Substitutions in a helical minibinder against a DUF4116 domain protein

The starting design was a 67-residue, three-helix minibinder modelled against a DUF4116 domain-containing protein from Dialister micraerophilus.

Target sequence: MNELEREENQRIMPNYNEMTKEEALNAVNQYAGAYDQLPKYLKEDKDIALKTVEVDPWKIENMSEQLRNNKKIVMAAVSREGETYKFVGNELKNNQEVINQALQNDSDVKSLLTQEQKKKIPIKIEQQSRGRERILKEKED

Starting binder sequence: MSPKEIAALELLRQIRQGAKEFEEAAGNSKEARRERYEKLDRESDPKYEALTAAFGPSELARFMEAN

Structure prediction before any mutation:
Amino acid sequence: MNELEREENQRIMPNYNEMTKEEALNAVNQYAGAYDQLPKYLKEDKDIALKTVEVDPWKIENMSEQLRNNKKIVMAAVSREGETYKFVGNELKNNQEVINQALQNDSDVKSLLTQEQKKKIPIKIEQQSRGRERILKEKED
Amino acid sequence: MSPKEIAALELLRQIRQGAKEFEEAAGNSKEARRERYEKLDRESDPKYEALTAAFGPSELARFMEAN
């Protein structure tokens, strides 16, 4: 790492009175649709994309392939809306942690899985959907 | 506070109210939740676009943070 790399890292984004990364994070946190108006450089920023998905998980559908293969972004999406698993990038489609999180949120995600993937579903997750039905105050939990 | 800022605060209030109503109305139906996300975008996108056109993205972000 030398002076030439430092000079290149100091390149200014020239086109306007630039929204900073912190400003973009705040904007998408207050309204996920703000993401759609960000300049391309900020749209590809992983932290901004993560915050966007944390606010509105369905925004993952419109993100780049690189972002849809980012584990933090994908986990944030499927933990909130399991059906967004259908937009997960191919590199993470077989990731067991992603699959388990999506199923924890929405057991219907099982219909999106292959037989091989279904074999790996932990018993705890299978029993979780049954447990929800048993939690009724009148039945003396 | 300028007339521009007063109008901006009302649009921000509407965007924030839509998000709050979404969080309070979240139901069990996947289709209902998906429709509520889509409705929130549909109703709020034009308001956010108007704010961005009026302020520019950086000034708007700072205005939203301050208010």
């Amino acid at each position: 790492m030398n002076e030439l790399e430092r000079e290149e890292n100091q390149r200014i984004m020239p086109n306007y009175n630039e929204m900073t990364k912190e400003e973009a994070l705040n904007a998408v946190n207050q309204y996920a649709g703000a993401y759609d108006q960000l300049p391309k450089y900020l749209k590809e920023d992983k932290d901004i994309a993560l915050k966007t998905v944390e606010v509105d998980p369905w925004k993952i559908e419109n993100m780049s392939e690189q972002l849809r293969n980012n584990k933090k972004i994908v986990m944030a999406a499927v933990s909130r809306e399991g059906e967004t698993y259908k937009f997960v990038g191919n590199e993470l489609k077989n990731n067991q942690e992603v699959i388990n999180q999506a199923l924890q949120n929405d057991s219907d995600v099982k219909s999106l899985l292959t037989q091989e993937q279904k074999k790996k579903i932990p018993i705890k997750i299978e029993q979780q959907s049954r447990g929800r039905e048993r939690i009724l105050k009148e039945k003396e939990d | 506070m300028s007339p521009k800022e007063i109008a901006a605060l009302e649009l921000l209030r509407q965007i924030r109210q839509g998000a709050k109503e979404f969080e309070e109305a979240a139901g069990n139906s996947k289709e209902a939740r998906r429709e509520r996300y889509e409705k929130l975008d549909r109703e709020s996108d034009p308001k956010y676009e108007a704010l961005t056109a009026a302020f520019g993205p950086s000034e708007l972000a700072r205005f939203m943070e301050a208010n």

The binder's second helix ran across the target from Asp106 and Asp108, past Trp58, to Tyr31. Its first helix reached target Gln30 and Tyr31, and its third lay against target Met19 and Glu23. All structures and outcomes here were computer predictions, not measurements. Each variant was built on and compared with the incumbent, the best design up to that point, and every substitution was in the binder.

1. Tyr48→Leu replaced a helix 2 ring that rested against target Tyr31, Ala34 and Gln37. The variant ranked lower. Leucine reached the same three residues, but binder Asp45 and Ser58 each lost a hydrogen bond to the target. The smaller side chain may have seated the binder differently.

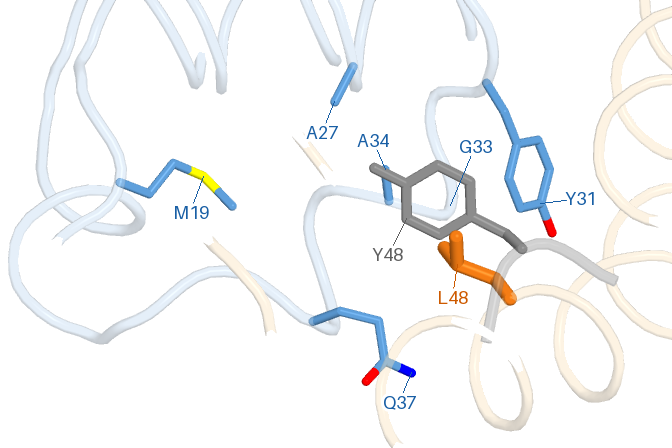
Tyr48→Leu near target Tyr31, Ala34 and Gln37, with the old side chain gray, the new one orange and target residues blue. Only one of the repeated predictions is pictured each time, with dashes for its possible hydrogen bonds; the discussion ignores those that don't recur across predictions.

2. Pro3→Glu, Phe22→His, Ala26→Lys and Glu49→Gln came together. Pro3 and the loop residue Ala26 had no lasting target contacts, while Phe22 grazed target Arg80 and Glu49 grazed target Gln37. The variant came out ahead in the prediction and became the incumbent. Only Gln49 kept even a faint contact, so the interface did not explain the gain, and no single substitution could be credited.

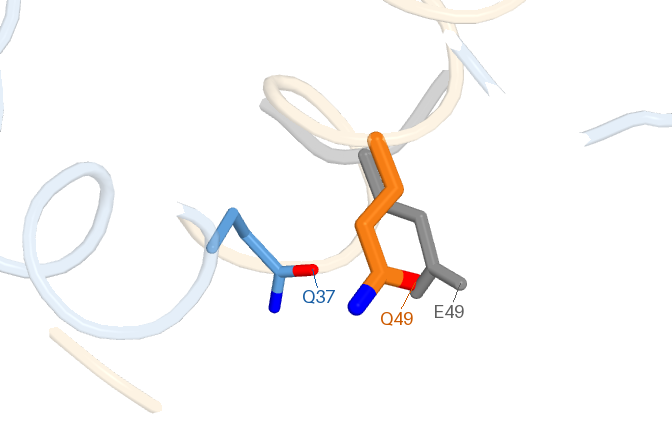
Glu49→Gln beside target Gln37.

3. Ile15→Val removed one carbon from a helix 1 residue that brushed target Gln30 and Tyr31. It was predicted to be very harmful, and the binder could no longer be placed reliably. Such light contacts hardly accounted for this; isoleucine may also have supported the binder's own helical packing.

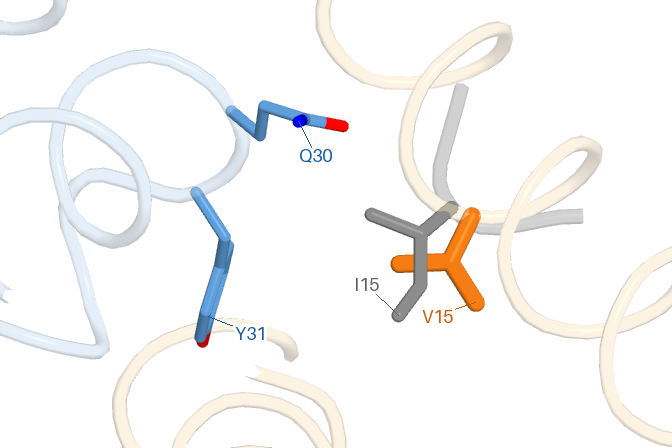
Ile15→Val overlaid on the earlier pose, near target Gln30 and Tyr31.

4. Tyr37→Ala cut back a helix 2 ring that lay against target Asp56, Pro57 and Trp58 and hydrogen-bonded to target Arg80. The variant scored far below the incumbent, with no dependable binding geometry. A methyl group probably left most of this patch uncovered.

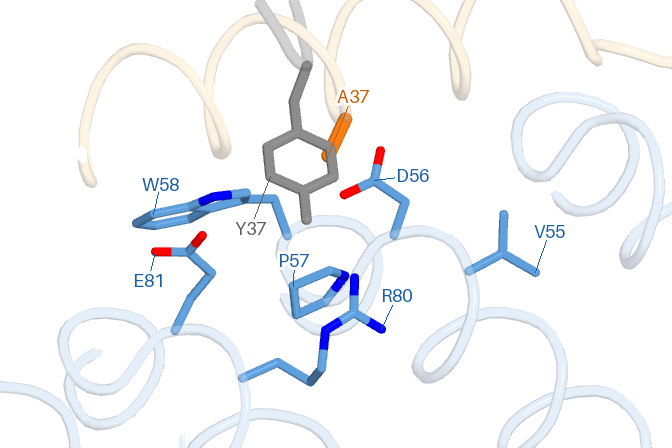
Tyr37→Ala overlaid on the earlier pose, near target Asp56, Pro57, Trp58 and Arg80.

5. Arg33→Asn, Ser44→Asn, Gln49→Glu and Ser58→Val were combined. Arg33 had formed a salt bridge with target Glu81, Ser44 had touched target Tyr31, Gln49 had skimmed target Gln37, and Ser58 had hydrogen-bonded to target Glu23. A weaker binder was expected. Positions 44 and 49 kept their contacts, but Asn33 scarcely reached its partner and Val58 leaned on target Glu18 and Met19. Losing either polar interaction could have contributed.

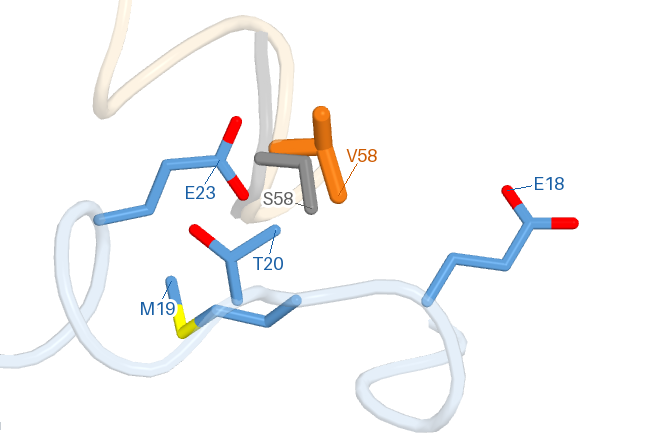
Ser58→Val near target Glu18, Met19 and Glu23.

6. Ile15→Glu put a charge in place of the isoleucine at the edge of target Gln30 and Tyr31. This ranked far lower, and the model found no convincing complex. As with valine, the likely problem was lost nonpolar packing, perhaps compounded here by partly burying a carboxylate.

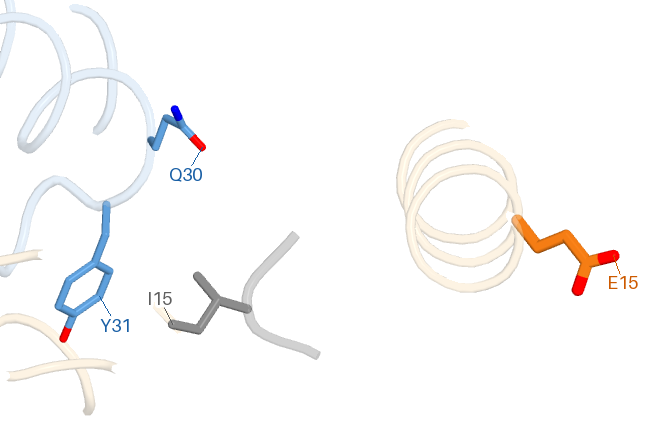
Ile15→Glu overlaid on the earlier pose, near target Gln30 and Tyr31.

7. Lys30→Arg changed the helix 2 residue that made salt bridges with target Asp106 and Asp108. The substitution was predicted to be harmless, ranking about level, and the incumbent stayed. Arginine still touched both aspartates, but its salt bridges went to target Glu83 and Asp106. This acidic cluster apparently accepted either positive side chain.

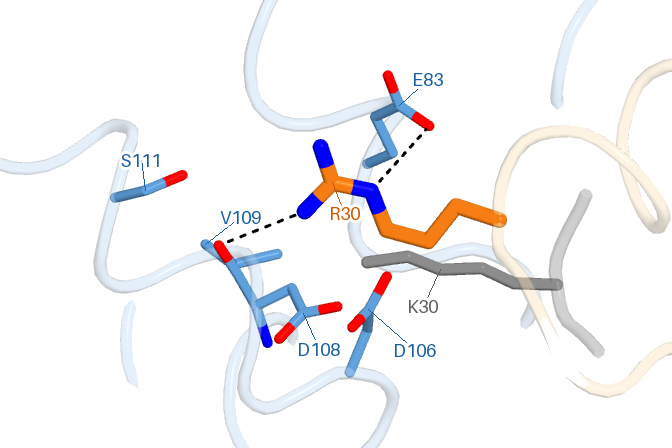
Lys30→Arg among target Glu83, Asp106 and Asp108.

8. Tyr48→Glu replaced the ring lying against target Tyr31 and Ala34 with an acid. The variant fell far behind in the prediction, and its placement was uncertain. Leucine had at least preserved the local contacts, whereas a charged side chain probably suited this largely nonpolar surface poorly.

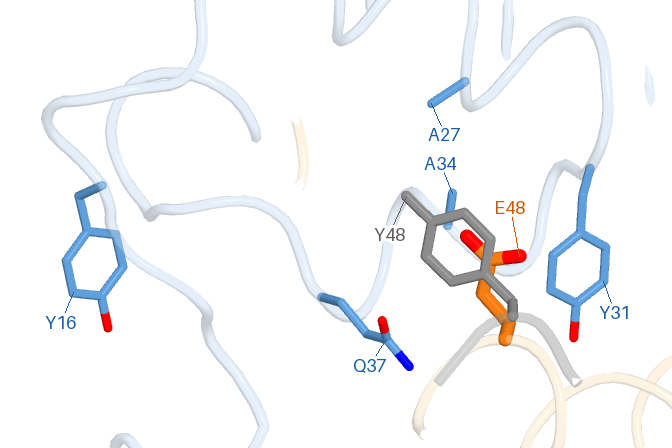
Tyr48→Glu with target Tyr31, Ala34 and Gln37.

9. Tyr37→Lys exchanged the ring on target Asp56, Pro57 and Trp58 for a flexible, positive chain. The result was expected to be a much weaker binder, and no trustworthy pose emerged. Any attraction to the aspartate seemingly could not replace a flat face against proline and tryptophan.

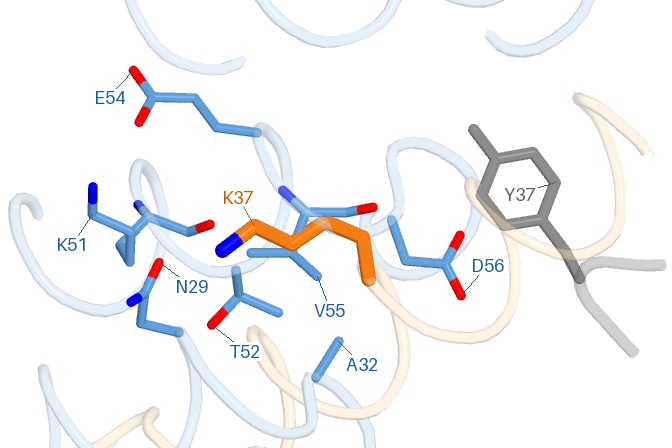
Lys37 from Tyr37→Lys overlaid on the earlier pose, with target Glu54, Val55 and Asp56.

10. Ile15→His, Arg34→Ala, Asp45→Glu and Ala61→Lys spanned all three helices. The old residues had contacted, respectively, target Gln30 and Tyr31 (lightly), Trp58, Tyr31 (through hydrogen bonds), and Glu23 and Asn26. The variant ranked far lower and lacked a credible docked position. Losing Ile15 might have sufficed, given the earlier substitutions there, but the four effects could not be separated.

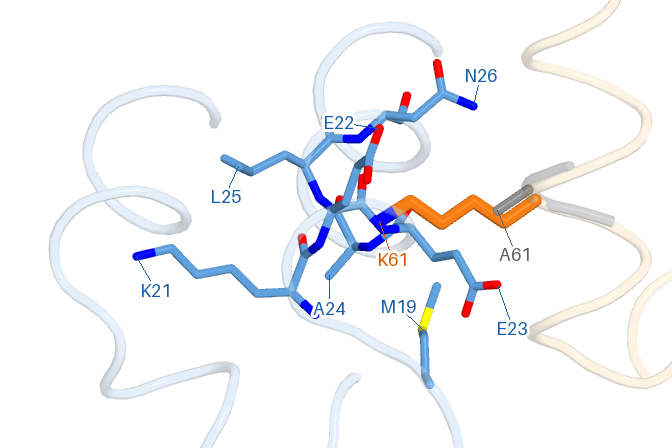
Ala61→Lys overlaid on the earlier pose, near target Glu22, Glu23 and Asn26.

11. Ser44→Met lengthened a small polar residue in helix 2 that touched target Tyr31. It scored far above the incumbent and took its place. Methionine lay against the same tyrosine, and its long, sulfur-containing side chain plausibly covered the ring more fully. Elsewhere, binder Leu12 met target Gln30, binder Glu65 met target Asn26, and binder Arg34 gained a salt bridge with target Glu61.

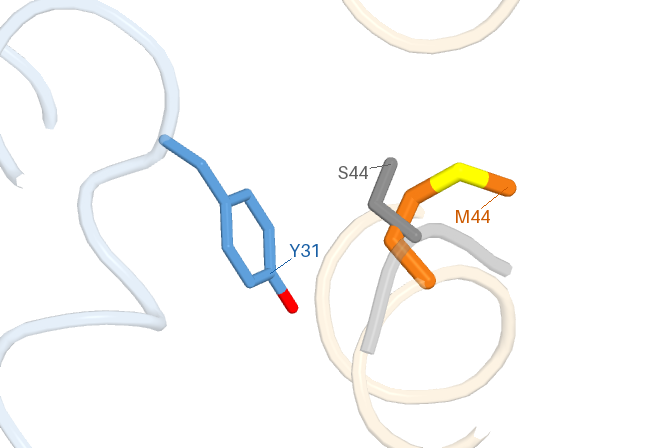
Ser44→Met beside target Tyr31.

12. Met64→His altered a helix 3 residue resting on target Gln30. The prediction put it behind the Met44 incumbent. Histidine kept that contact, but binder Ser58 lost its hydrogen bond to target Glu23, and binder Gln49 and Arg62 lost packing contacts. The rigid ring may have shifted the helix.

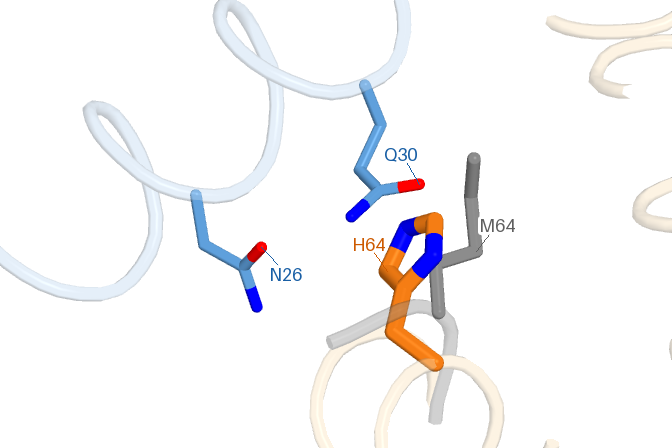
Met64→His near target Asn26 and Gln30.

13. Tyr37→Ser put a small polar group in place of the ring covering target Asp56, Pro57 and Trp58. The variant ranked lower. Serine hydrogen-bonded to the aspartate but gave up the packing, apparently a poor trade. The drop was milder than with alanine or lysine, though this incumbent also had Met44, which may have helped hold the pose.

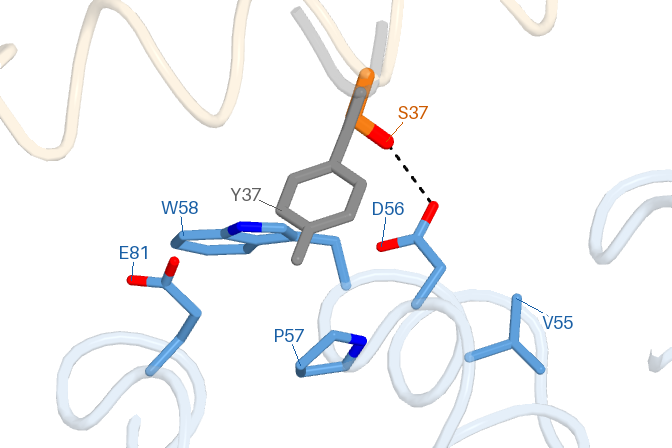
Tyr37→Ser near target Asp56, Pro57 and Trp58.

14. Ile15→Arg, Tyr37→Met, Ser58→Pro and Arg62→His were made at once. Ile15 had met target Tyr31, Tyr37 had covered target Asp56, Pro57 and Trp58, and Ser58 and Arg62 had both bonded to target Glu23. The combination was predicted to be very harmful. Arg15 hydrogen-bonded to target Gln30 instead, Met37 reached only target Trp58, Pro58 touched target Met19, and His62 offered a hydrogen bond in place of a salt bridge. Several losses probably added up.

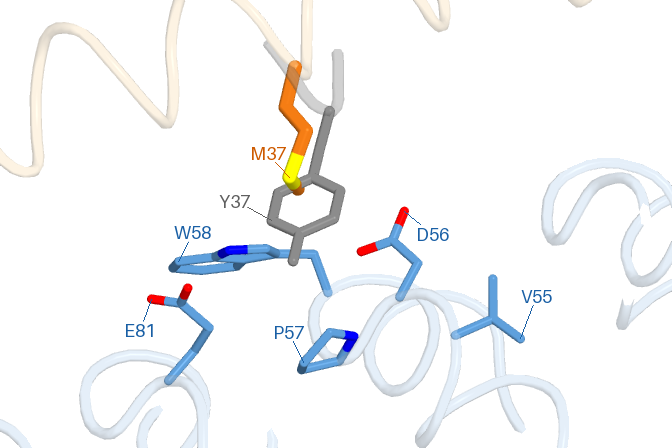
Tyr37→Met near target Asp56, Pro57 and Trp58.

15. Lys30→Gln, Tyr37→Leu, Gln49→Gly and Ser58→His replaced residues contacting, in order, target Asp106 and Asp108, the Trp58 patch, Gln37, and Met19 and Glu23. The variant scored far below the incumbent. Glutamine at position 30 traded salt bridges for hydrogen bonds to target Gly82, Glu83 and Asn105, and His58 still bonded to target Glu23. Leu37 and Gly49 made only glancing contact. The lost charge and lost ring were both plausible causes.

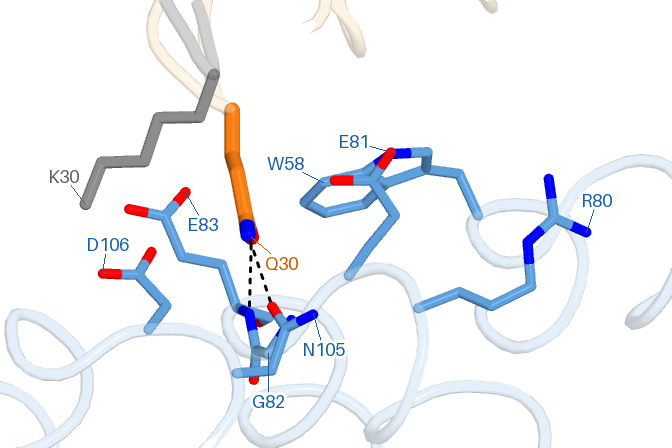
Lys30→Gln near target Glu81, Glu83, Asn105 and Asp106.

16. Arg16→Ile, Tyr37→Ile, Asp41→Asn and Ser58→Gly came next. Arg16 had hydrogen-bonded to target Gln30, Tyr37 had covered the target's Trp58 patch, Asp41 had paired with target Lys59 close to the like-charged Asp56, and Ser58 had bonded to target Met19 and Glu23. The variant was expected to be a weaker binder. Ile16 had no steady partner, and Ile37 and Gly58 hardly reached theirs. Asn41 swapped the salt bridge for a hydrogen bond to target Asp56, possibly easing repulsion, though its own effect was unknown.

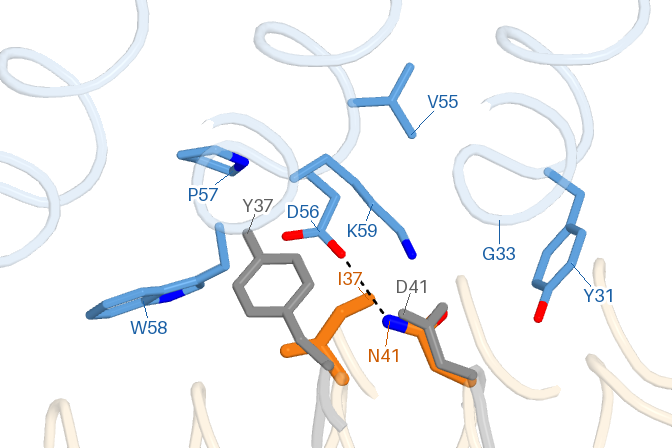
Asp41→Asn and Tyr37→Ile near target Tyr31, Asp56, Trp58 and Lys59.

17. Arg34→Tyr, Tyr48→Ser, Ser58→Asn and Glu65→Asp were combined. Arg34 had lain against target Trp58 and paired with target Glu61, Tyr48 had covered target Tyr31 and Ala34, Ser58 had bonded to target Met19 and Glu23, and Glu65 to target Asn26. This came out far behind in the prediction, without a reliable complex. Losing Tyr48 fitted the earlier results there, but the other three substitutions could have shared the blame.

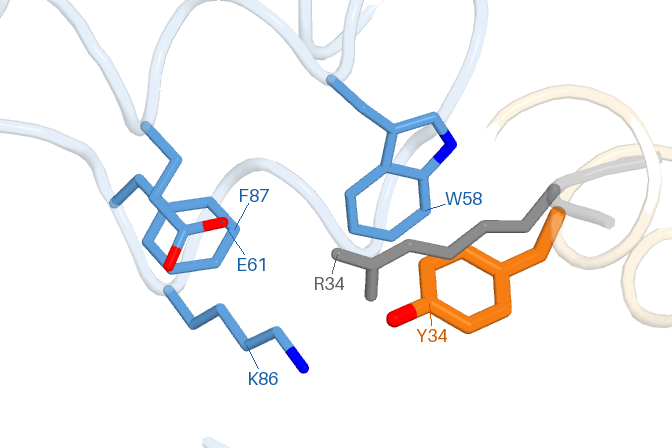
Arg34→Tyr near target Trp58, Glu61, Lys86 and Phe87.

18. Leu11→Phe enlarged a helix 1 residue with no persistent target contact. It was predicted to be helpful and became the incumbent. Phenylalanine reached target Tyr31, probably extending the nonpolar enclosure formed by binder Ile15, Met44 and Tyr48.

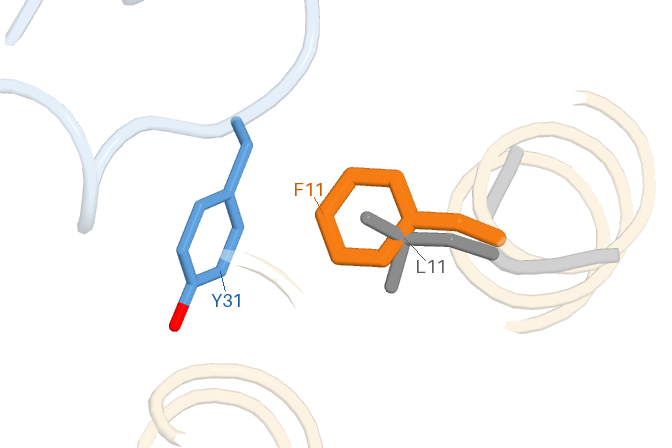
Leu11→Phe beside target Tyr31.

The best design overall carried Pro3→Glu, Leu11→Phe, Phe22→His, Ala26→Lys, Ser44→Met and Glu49→Gln. It ranked far higher than the start, with a confidently predicted interface.

Final binder sequence: MSEKEIAALEFLRQIRQGAKEHEEAKGNSKEARRERYEKLDREMDPKYQALTAAFGPSELARFMEAN

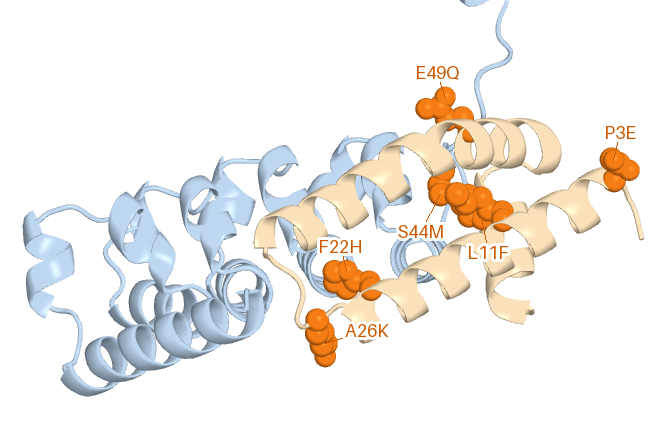
The final complex, with the target pale blue, the binder pale orange and side chains that differ from the start as orange spheres.

For this target, the predictions favored surrounding its Tyr31 with substantial nonpolar or aromatic side chains: binder Phe11, Ile15, Met44 and Tyr48. They also favored keeping binder Tyr37 against target Pro57 and Trp58, since every variant lacking it ranked lower.

Around these sites, the preferred designs kept lysine or arginine at binder position 30 facing the target's acidic cluster, and Met64 against target Gln30. They also retained binder Arg33 for target Glu81, Arg34 for target Trp58, and Ser58 and Arg62 for target Glu23, although these were only changed in combinations. The predictions argued against shrinking binder positions 15, 37 or 48, putting charges there, or trading their packing for a hydrogen bond.